# Fitting a minibinder to gamma-glutamylcyclotransferase

The binder covers a patch of beta strands on gamma-glutamylcyclotransferase from Cytophagia, along with the neighboring N-terminal loop. Nonpolar and aromatic side chains make up much of this surface, with charged residues nearby.

The target's sequence is: MMPAYLFTYGTLRREFSNSFAQQLRQKALWCGKASLTGQLYDLGQYPAAVFETAQTQLVHGEVWLLTDFGPTIALLDDYEGTNDPTPEYVRVLVPVHLKNGETLLCWAYQYNFSVSGLPLIAHGDYWRWKNE

The starting design, a helical minibinder of 89 residues, is: MDEEIYYKLQNGEPITDEEYEKLEKALEILIKKKGLSEKDAVNLSPLYQGVKEFAGKNEKQYNFARKELVKLINKVVEEEEFLKFFEEQ

Backbone model:
């Protein structure tokens, strides 16, 4: 399988210490900080993002190169619950803007339920939010 | 016959599993072509995977991936030459 890019904005970011974030760091190459257009919300234990290409709000995160896409993405799909009958997250392909000005097509996990009533993370950075 | 695969992709018509296999091999030949930038070569994989994964499941994502894939193919190769990649299999 050819390699692909992943955008992480939540608990899979390299600042987090959970076992899935650690496995991602072992299996993939960190490419840098990035952002995409969308809105970020707080679920308490992890975030919910909705990707809106027509909006001006940003979600901040990181890009990873998945050199072994199939096994790696299968692991992450299980972590995100994407294969569940009513998945909390769905994996979608979105344009992402790197700090160096490049735009890459990345896989990312979008929240699949209503965000109504959830706290908005206006600055779009989940790590910053958790450490405020 | 094999030429029909590319036209189905362009028009958004259903593609069979056998046709996907042939399309994948044609895209592998395209990726090896010397005229591709590294960014274009890397973008072909996720676009193709998106077409496969979203067909019949997520119409918005399917059409995004399909149209972007066709656009990228047309950017880097003439249609007549791309159709020959099906014959090289």
């Amino acid at each position: 399988m050819m390699p692909a890019y992943l955008f992480t904005y939540g608990t899979l970011r390299r600042e987090f210490s959970n076992s899935f974030a650690q496995q991602l760091r072992q299996k993939a190459l960190w490419c840098g900080k990035a952002s995409l257009t969308g809105q970020l919300y707080d679920l308490g234990q992890y975030p919910a993002a909705v990707f809106e290409t027509a909006q001006t709000q940003l979600v901040h995160g990181e890009v990873w190169l998945l050199t072994d896409f199939g096994p790696t993405i299968a692991l992450l799909d299980d972590y995100e619950g994407t294969n569940d009958p009513t998945p909390e997250y769905v994996r979608v392909l979105v344009p992402v803007h790197l700090k160096n000005g490049e735009t890459l097509l990345c896989w990312a996990y979008q929240y699949n339920f209503s965000v109504s009533g959830l706290p908005l993370i206006a600055h779009g950075d989940y790590w910053r939010w958790k450490n405020e | 016959m094999d030429e029909e695969i590319y036209y189905k992709l362009q028009n958004g018509e259903p593609i069979t599993d056998e046709e996907y296999e042939k399309l994948e091999k044609a895209l592998e030949i395209l990726i090896k072509k010397k005229g591709l930038s590294e960014k274009d070569a890397v973008n072909l994989s996720p676009l193709y995977q998106g077409v496969k994964e979203f067909a019949g499941k997520n119409e918005k994502q399917y059409n995004f991936a399909r149209k972007e894939l066709v656009k990228l193919i047309n950017k880097v190769v003439e249609e007549e030459e791309f159709l020959k990649f099906f014959e090289e299999q």

All structures and binding effects here are computed predictions, plausible but unmeasured. Each round alters the baseline, meaning the best design so far, and every change is to the binder.

## Helices 3 and 4 against the target's strands

Can changing leucine 47 to tryptophan give a variant that out-binds the baseline? No, it is predicted to fall short. Leu47, in helix 3, rests against the target's Leu105, but with Trp47 the binder cannot be placed with confidence. The double ring is probably too bulky for this spot.

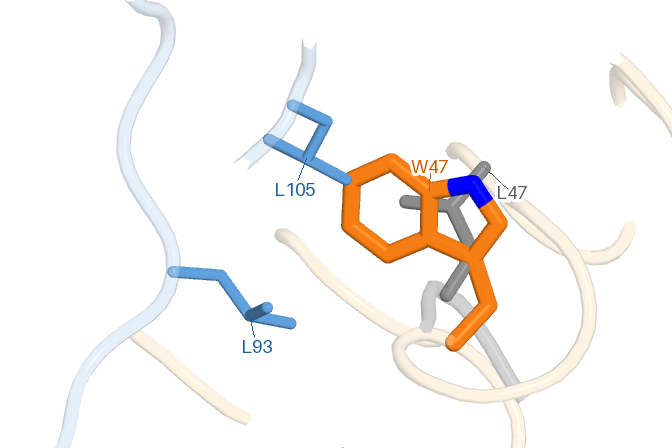
Leucine 47 to tryptophan, with the old side chain gray, the new one orange, and the target's Leu93 and Leu105 blue. Dashes in these pictures mark polar contacts in a single prediction; the text follows the consensus of the predictions, so the two can differ.

What is the predicted effect on binding of serine 45 to glycine together with glutamine 61 to methionine? Decline. Ser45 lies against the target's Met2, while Gln61, in helix 4, touches the target's Val92 and hydrogen-bonds to its Leu93 backbone. The variant has no reliable placement, and neither change can be blamed alone.

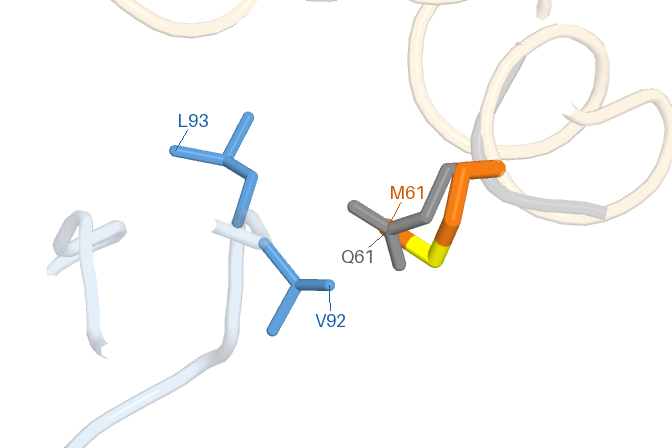
Glutamine 61 to methionine by the target's Val92 and Leu93, with the variant overlaid on the earlier pose.

Would pairing valine 42 to alanine with serine 45 to glycine improve predicted binding? Yes, and both changes enter the baseline. Ala42 keeps valine's contact with the target's Tyr5, while Gly45 only grazes its Met2 and Pro3. Elsewhere, binder Asn43 gains a hydrogen bond to the target's Leu105 backbone, binder Gln49 gains one to target Trp107, and binder Lys60 forms a salt bridge with target Glu52. Together, the smaller residues may let helix 3 settle more snugly.

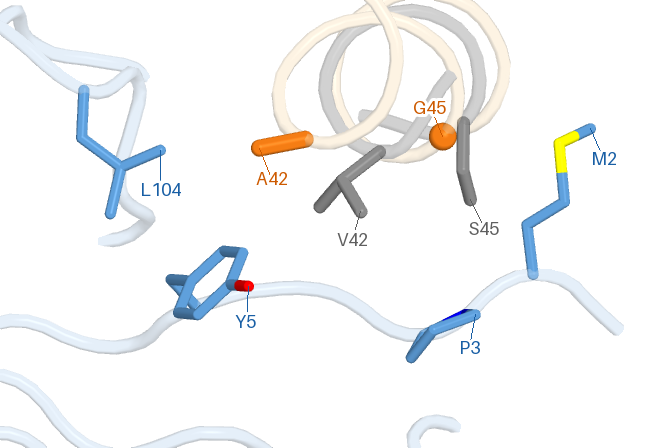
Valine 42 to alanine and serine 45 to glycine, with the target's Met2, Pro3, Tyr5 and Leu104.

Can alanine 42 to tryptophan beat this baseline? No, its computed binding is weaker. Ala42 meets the target's Tyr5, and Trp42 reaches its Leu98 and Leu104 as well. Those added contacts do not explain the loss, though a large ring may be awkward to accommodate here.

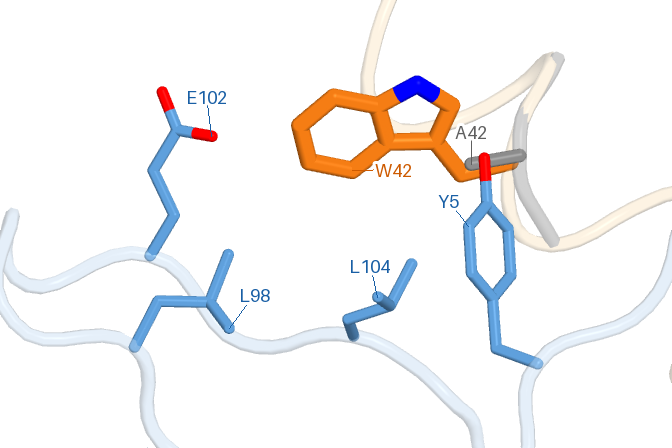
Alanine 42 to tryptophan among the target's Tyr5, Leu98, Glu102 and Leu104.

What verdict describes modelled binding after isoleucine 31 to valine plus glutamine 61 to lysine? Decline. In helix 2, Val31 presses on the target's Met2, which Ile31 only brushes. Lys61 trades glutamine's contacts with the target's Val92 and Leu93 for a salt bridge to its Glu52. The whole binder shifts, gaining contacts that include a salt bridge from its Lys39 to target Glu102, but binder Asn43 and Leu47 both lose hold of target Leu105. The rearrangement seems to cost more than it returns, and the share of each change is unknown.

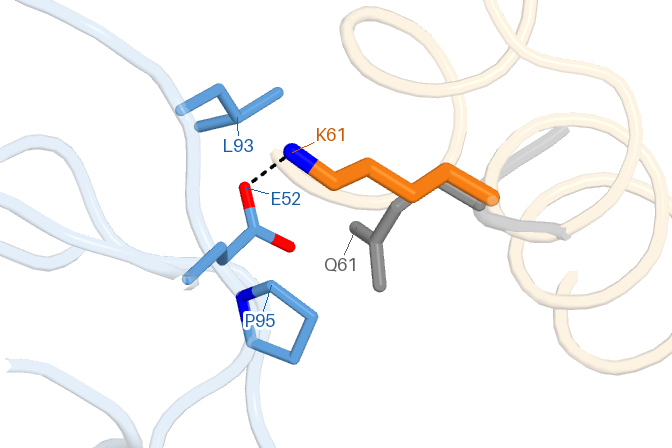
Glutamine 61 to lysine near the target's Glu52, Leu93 and Pro95, with the old binder overlaid on the new pose.

## Around the target's Glu102 and Leu105

Would leucine 47 to alanine give a better predicted binder? Yes, an improvement, and Ala47 is carried forward. Leucine leans on the target's Leu105, whereas alanine only skims that residue and Leu93. Other binder residues gain contacts: Ile31 with target Met2, Lys39 with target Glu102, and Asn43 with target Leu104. Binder Glu53 also no longer sits near the like-charged target Asp77. Taken with the tryptophan result, this suggests that less bulk at position 47 helps the surrounding interface fit.

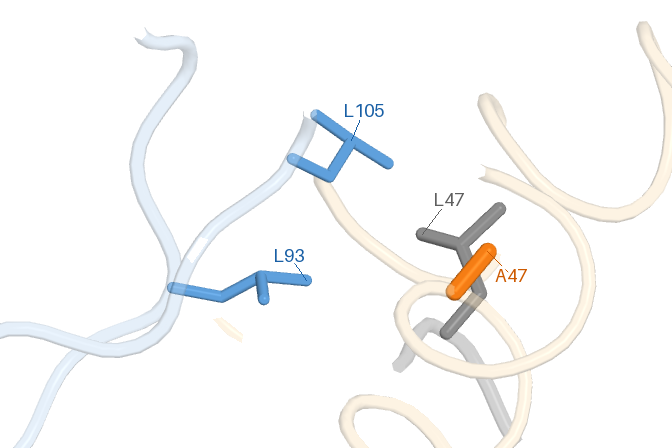
Leucine 47 to alanine beside the target's Leu93 and Leu105.

Can a variant with glutamate 38 to glutamine out-bind the baseline? No, the prediction is a tie, so Glu38 stays. Neither side chain makes a lasting contact with the target from this part of helix 3, which may be why removing the charge matters little.

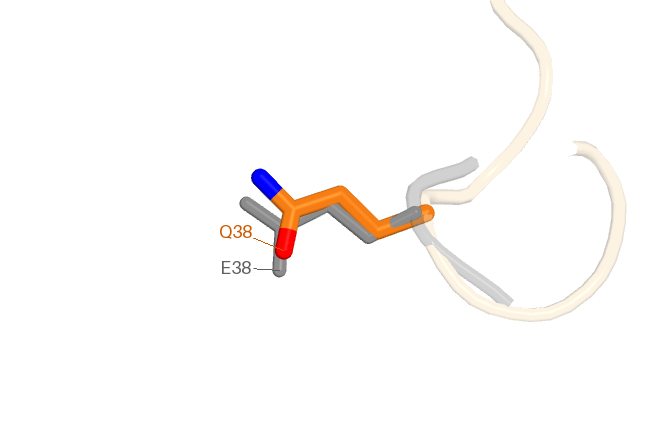
Glutamate 38 to glutamine, with no target residue close enough to draw.

How is binding expected to respond to lysine 39 to glutamate with phenylalanine 64 to leucine? Decline. Glu39 still touches the target's Glu102 and adds a hydrogen bond to its Thr103 backbone, but binder Glu38 now sits near that same negative Glu102. In helix 4, Phe64 spans the target's Leu93, Pro95 and Leu105, while Leu64 scarcely reaches the last. Binder Asn43 also stops packing against target Leu105. Charge repulsion, lost nonpolar cover or both could be responsible.

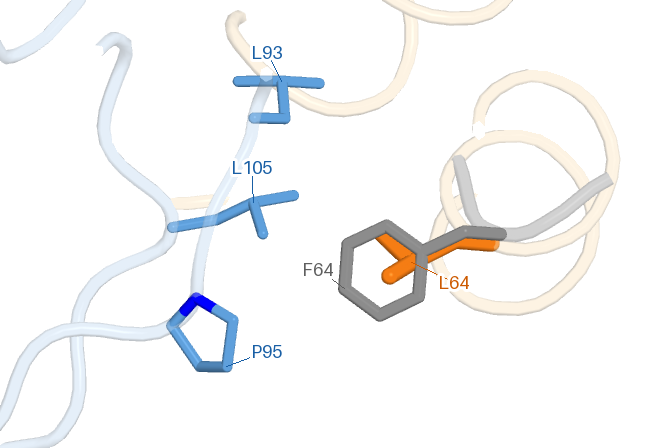
Phenylalanine 64 to leucine over the target's Leu93, Pro95 and Leu105.

## From the target's N-terminal loop to its Leu105

Would adopting glycine 45 to methionine strengthen predicted binding? No, it is a setback. Gly45 lightly touches the target's Met2 and Pro3. Methionine makes fuller contact with that Met2, but binder Leu27 loses its own contact there, and binder Lys39 leaves target Glu102. The long side chain may prop the surfaces apart.

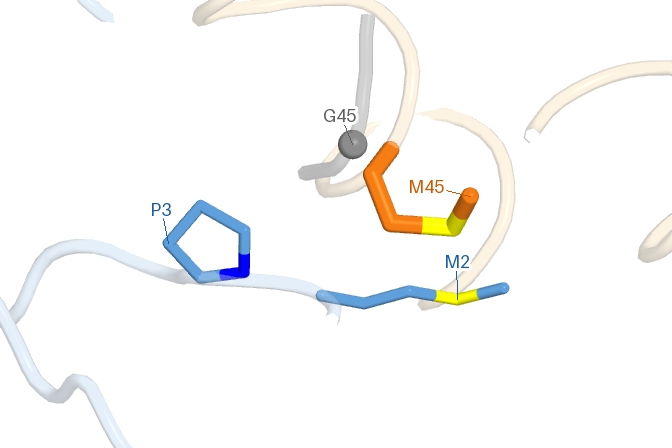
Glycine 45 to methionine next to the target's Met2 and Pro3.

Can asparagine 43 to valine outdo the baseline? No, modelled binding falls short. Asn43 fits against the target's Leu104 and Leu105 and hydrogen-bonds to the latter's backbone. Valine has no polar side-chain group for that bond and hardly reaches Leu105. Binder Leu27 and Tyr48 also lose target Met2, although binder Leu44 and Gln61 gain some packing. The amide probably helps fasten helix 3 to the strand.

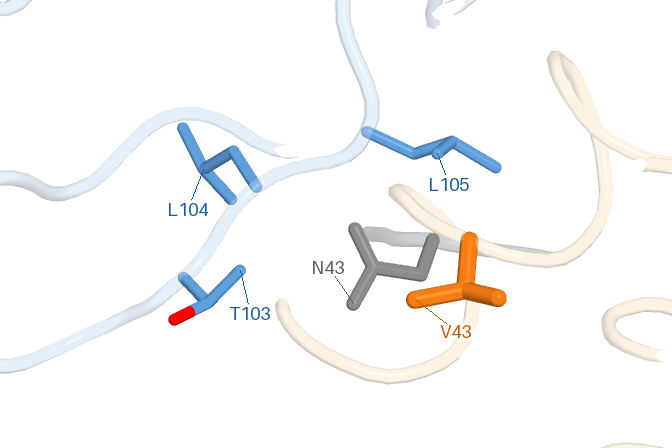
Asparagine 43 to valine along the target's Thr103, Leu104 and Leu105.

What, is the computed binding consequence of tyrosine 48 to methionine? None, or close to it, and Tyr48 remains. Both side chains lie against the target's Met2, which gains binder Leu44 as a neighbor while losing binder Leu27 and Ile31. This loop residue apparently accepts more than one nonpolar arrangement.

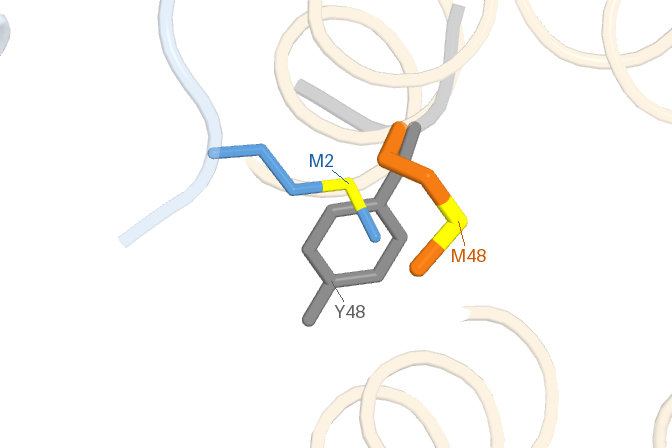
Tyrosine 48 to methionine beside the target's Met2.

## Around the target's Leu93 and Trp107

Would combining glycine 45 to methionine with glycine 50 to phenylalanine improve on the baseline? No, a large setback is predicted. Gly45 grazes the target's Met2 and Pro3, and Gly50 its Leu93 and Trp107. With both enlarged, no dependable bound arrangement emerges. Met45 alone does less harm to the same baseline, so Phe50 likely adds to the damage, perhaps through crowding.

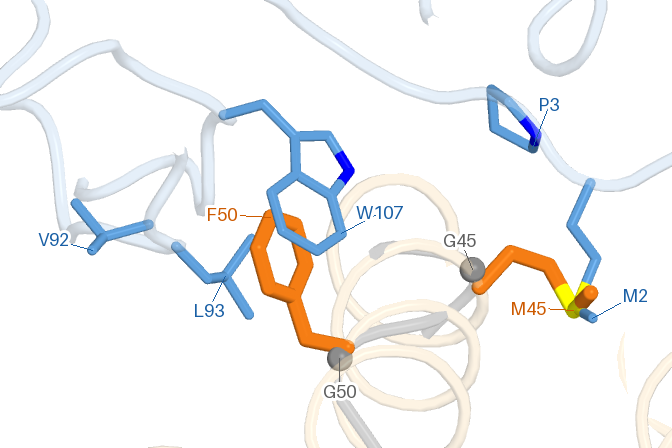
Glycine 50 to phenylalanine and glycine 45 to methionine, overlaid on the earlier pose with the target's Met2, Pro3, Val92, Leu93 and Trp107.

Can a variant with proline 46 to glycine out-bind the baseline? Yes, by a wide predicted margin, and Gly46 is kept. Proline's ring sits on the target's Leu105, while glycine brushes its Pro3, Ala4, Leu93 and Trp107. Binder Glu38 now meets target Leu65, and binder Lys39 forms a salt bridge with target Glu102 and rests on target Leu104. Binder Asn43 and Phe64 give up target Leu104 and Pro95, respectively. Removing the ring may let helix 3 lie closer, and it restores a backbone NH that can hydrogen-bond within the helix.

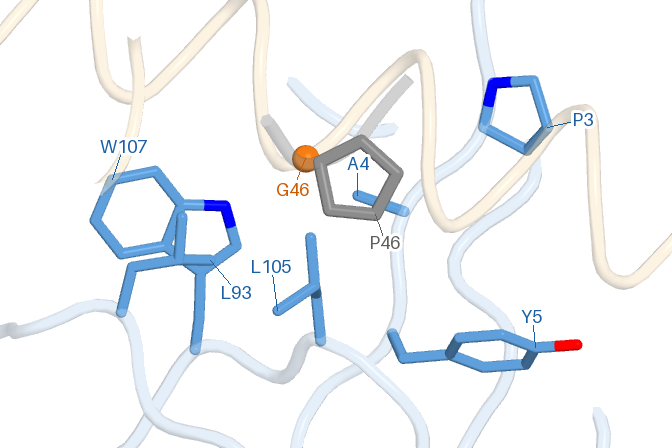
Proline 46 to glycine amid the target's Pro3, Ala4, Tyr5, Leu93, Leu105 and Trp107.

Which word sums up predicted binding after glutamate 24 to lysine plus glycine 50 to arginine? Decline, and a steep one. Glu24, in helix 2, only skims the target's Met1 and Met2, as Gly50 does its Trp107. The variant's position on the target is uncertain. Crowding by Arg50 would fit the phenylalanine result, but the charge reversal at position 24 may contribute.

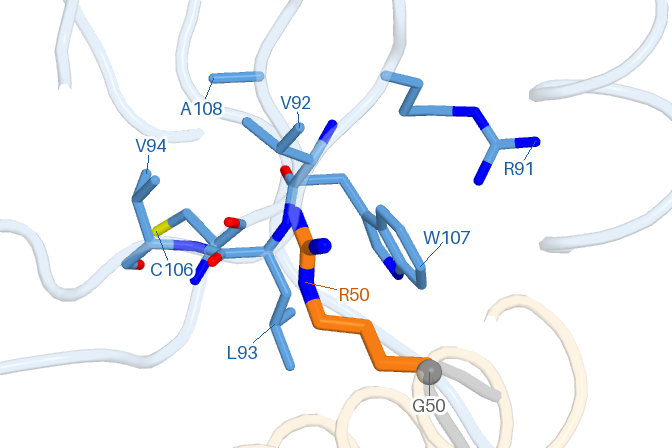
Glycine 50 to arginine, overlaid on the earlier pose near target residues including Arg91, Val92, Leu93 and Trp107.

Would switching to the glutamine 61 to serine variant improve expected binding? No, it is a lateral move, and Gln61 stays. Short Ser61 gives up both the contact with the target's Val92 and the hydrogen bond to its Leu93 backbone. These appear dispensable in this baseline, so their loss need not explain the earlier declines involving Met61 or Lys61.

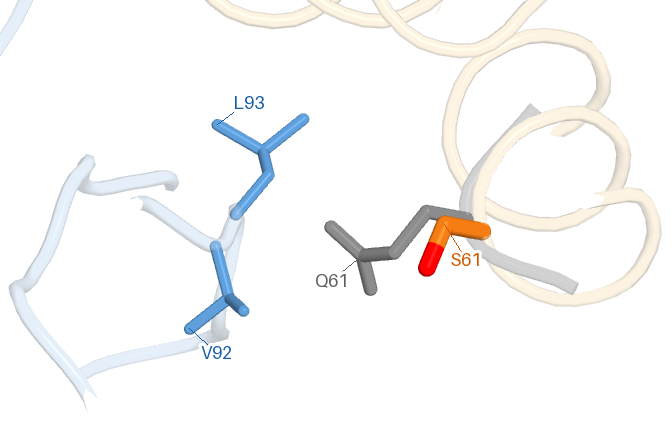
Glutamine 61 to serine by the target's Val92 and Leu93.

Can glycine 50 to isoleucine surpass the baseline? No, predicted binding falls far short. Where glycine just reaches the target's Trp107, isoleucine presses against its Val92, Leu93 and Trp107. Binder Gln49 loses its hydrogen bond to that tryptophan, binder Phe54 comes off the same ring, and binder Phe64 leaves target Leu105. This change isolates position 50 and supports the idea that a large side chain there acts as a wedge.

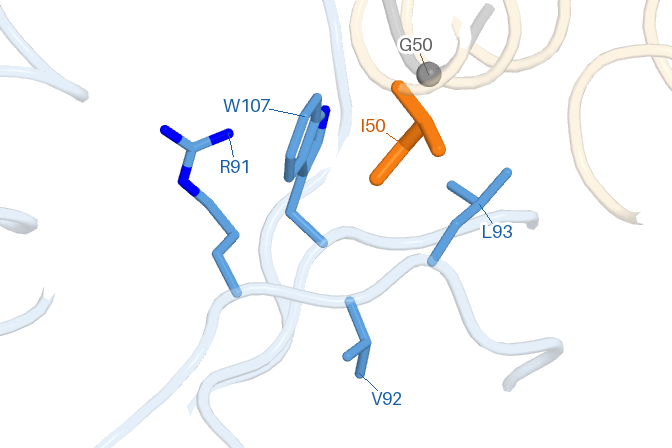
Glycine 50 to isoleucine facing the target's Arg91, Val92, Leu93 and Trp107.

What is the modelled effect on binding of glutamate 53 to lysine with lysine 84 to serine? Improvement, and both changes are kept. Glu53 forms a salt bridge with the target's Arg91 and touches its Trp107. Lys53 lies against both, despite sharing arginine's positive charge. Position 84, in helix 5, has no steady target contact either way. Binder Phe64 regains target Pro95, while binder Gln49 loses its contacts with target Trp107 and its hydrogen bond to the target's Met2 backbone. The contacts do not readily explain the gain, and neither change can claim it alone.

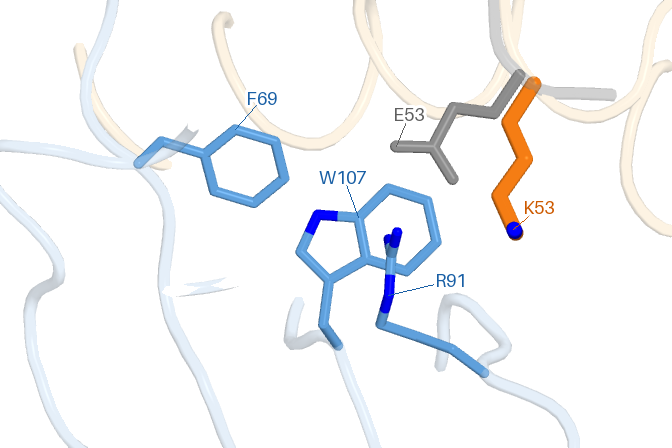
Glutamate 53 to lysine near the target's Phe69, Arg91 and Trp107.

## The whole interface

The best design overall carries Ala42, Gly45, Gly46, Ala47, Lys53 and Ser84, and it is predicted to bind far better than the start.

Its sequence is: MDEEIYYKLQNGEPITDEEYEKLEKALEILIKKKGLSEKDAANLGGAYQGVKKFAGKNEKQYNFARKELVKLINKVVEEEEFLSFFEEQ

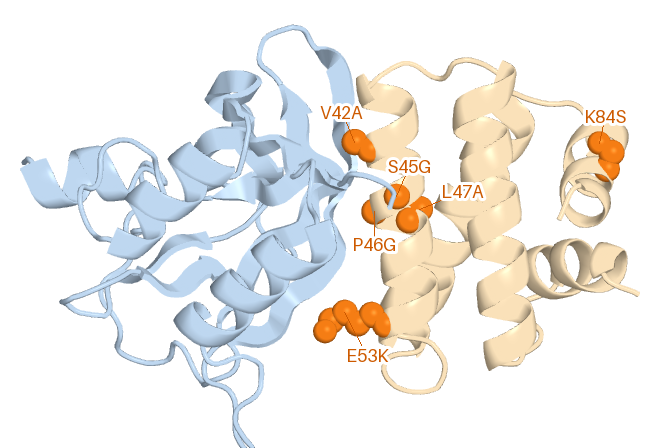
The final complex, with the target pale blue, the binder pale orange, and side chains that differ from the start as orange spheres.

The predictions favor small residues where helix 3 faces the target: alanine at binder positions 42 and 47, and glycine at 45, 46 and 50. Around them, they favor an amide at binder position 43 to bond with the target's Leu105 backbone. The favored design also keeps Lys39 opposite target Glu102 and aromatic Phe64 over target Leu93, Pro95 and Leu105, though these two are tested only together, as are Lys53 and Ser84. Binder Leu27, Ile31 and Tyr48 cover target Met2, and binder Phe54 covers target Trp107.

Predicted binding tolerates glutamine at binder position 38, methionine at 48 and serine at 61. The choices to avoid are proline at 46, valine at 43, and bulk at 42, 45, 47 and especially 50, even when the larger side chain makes new contacts of its own.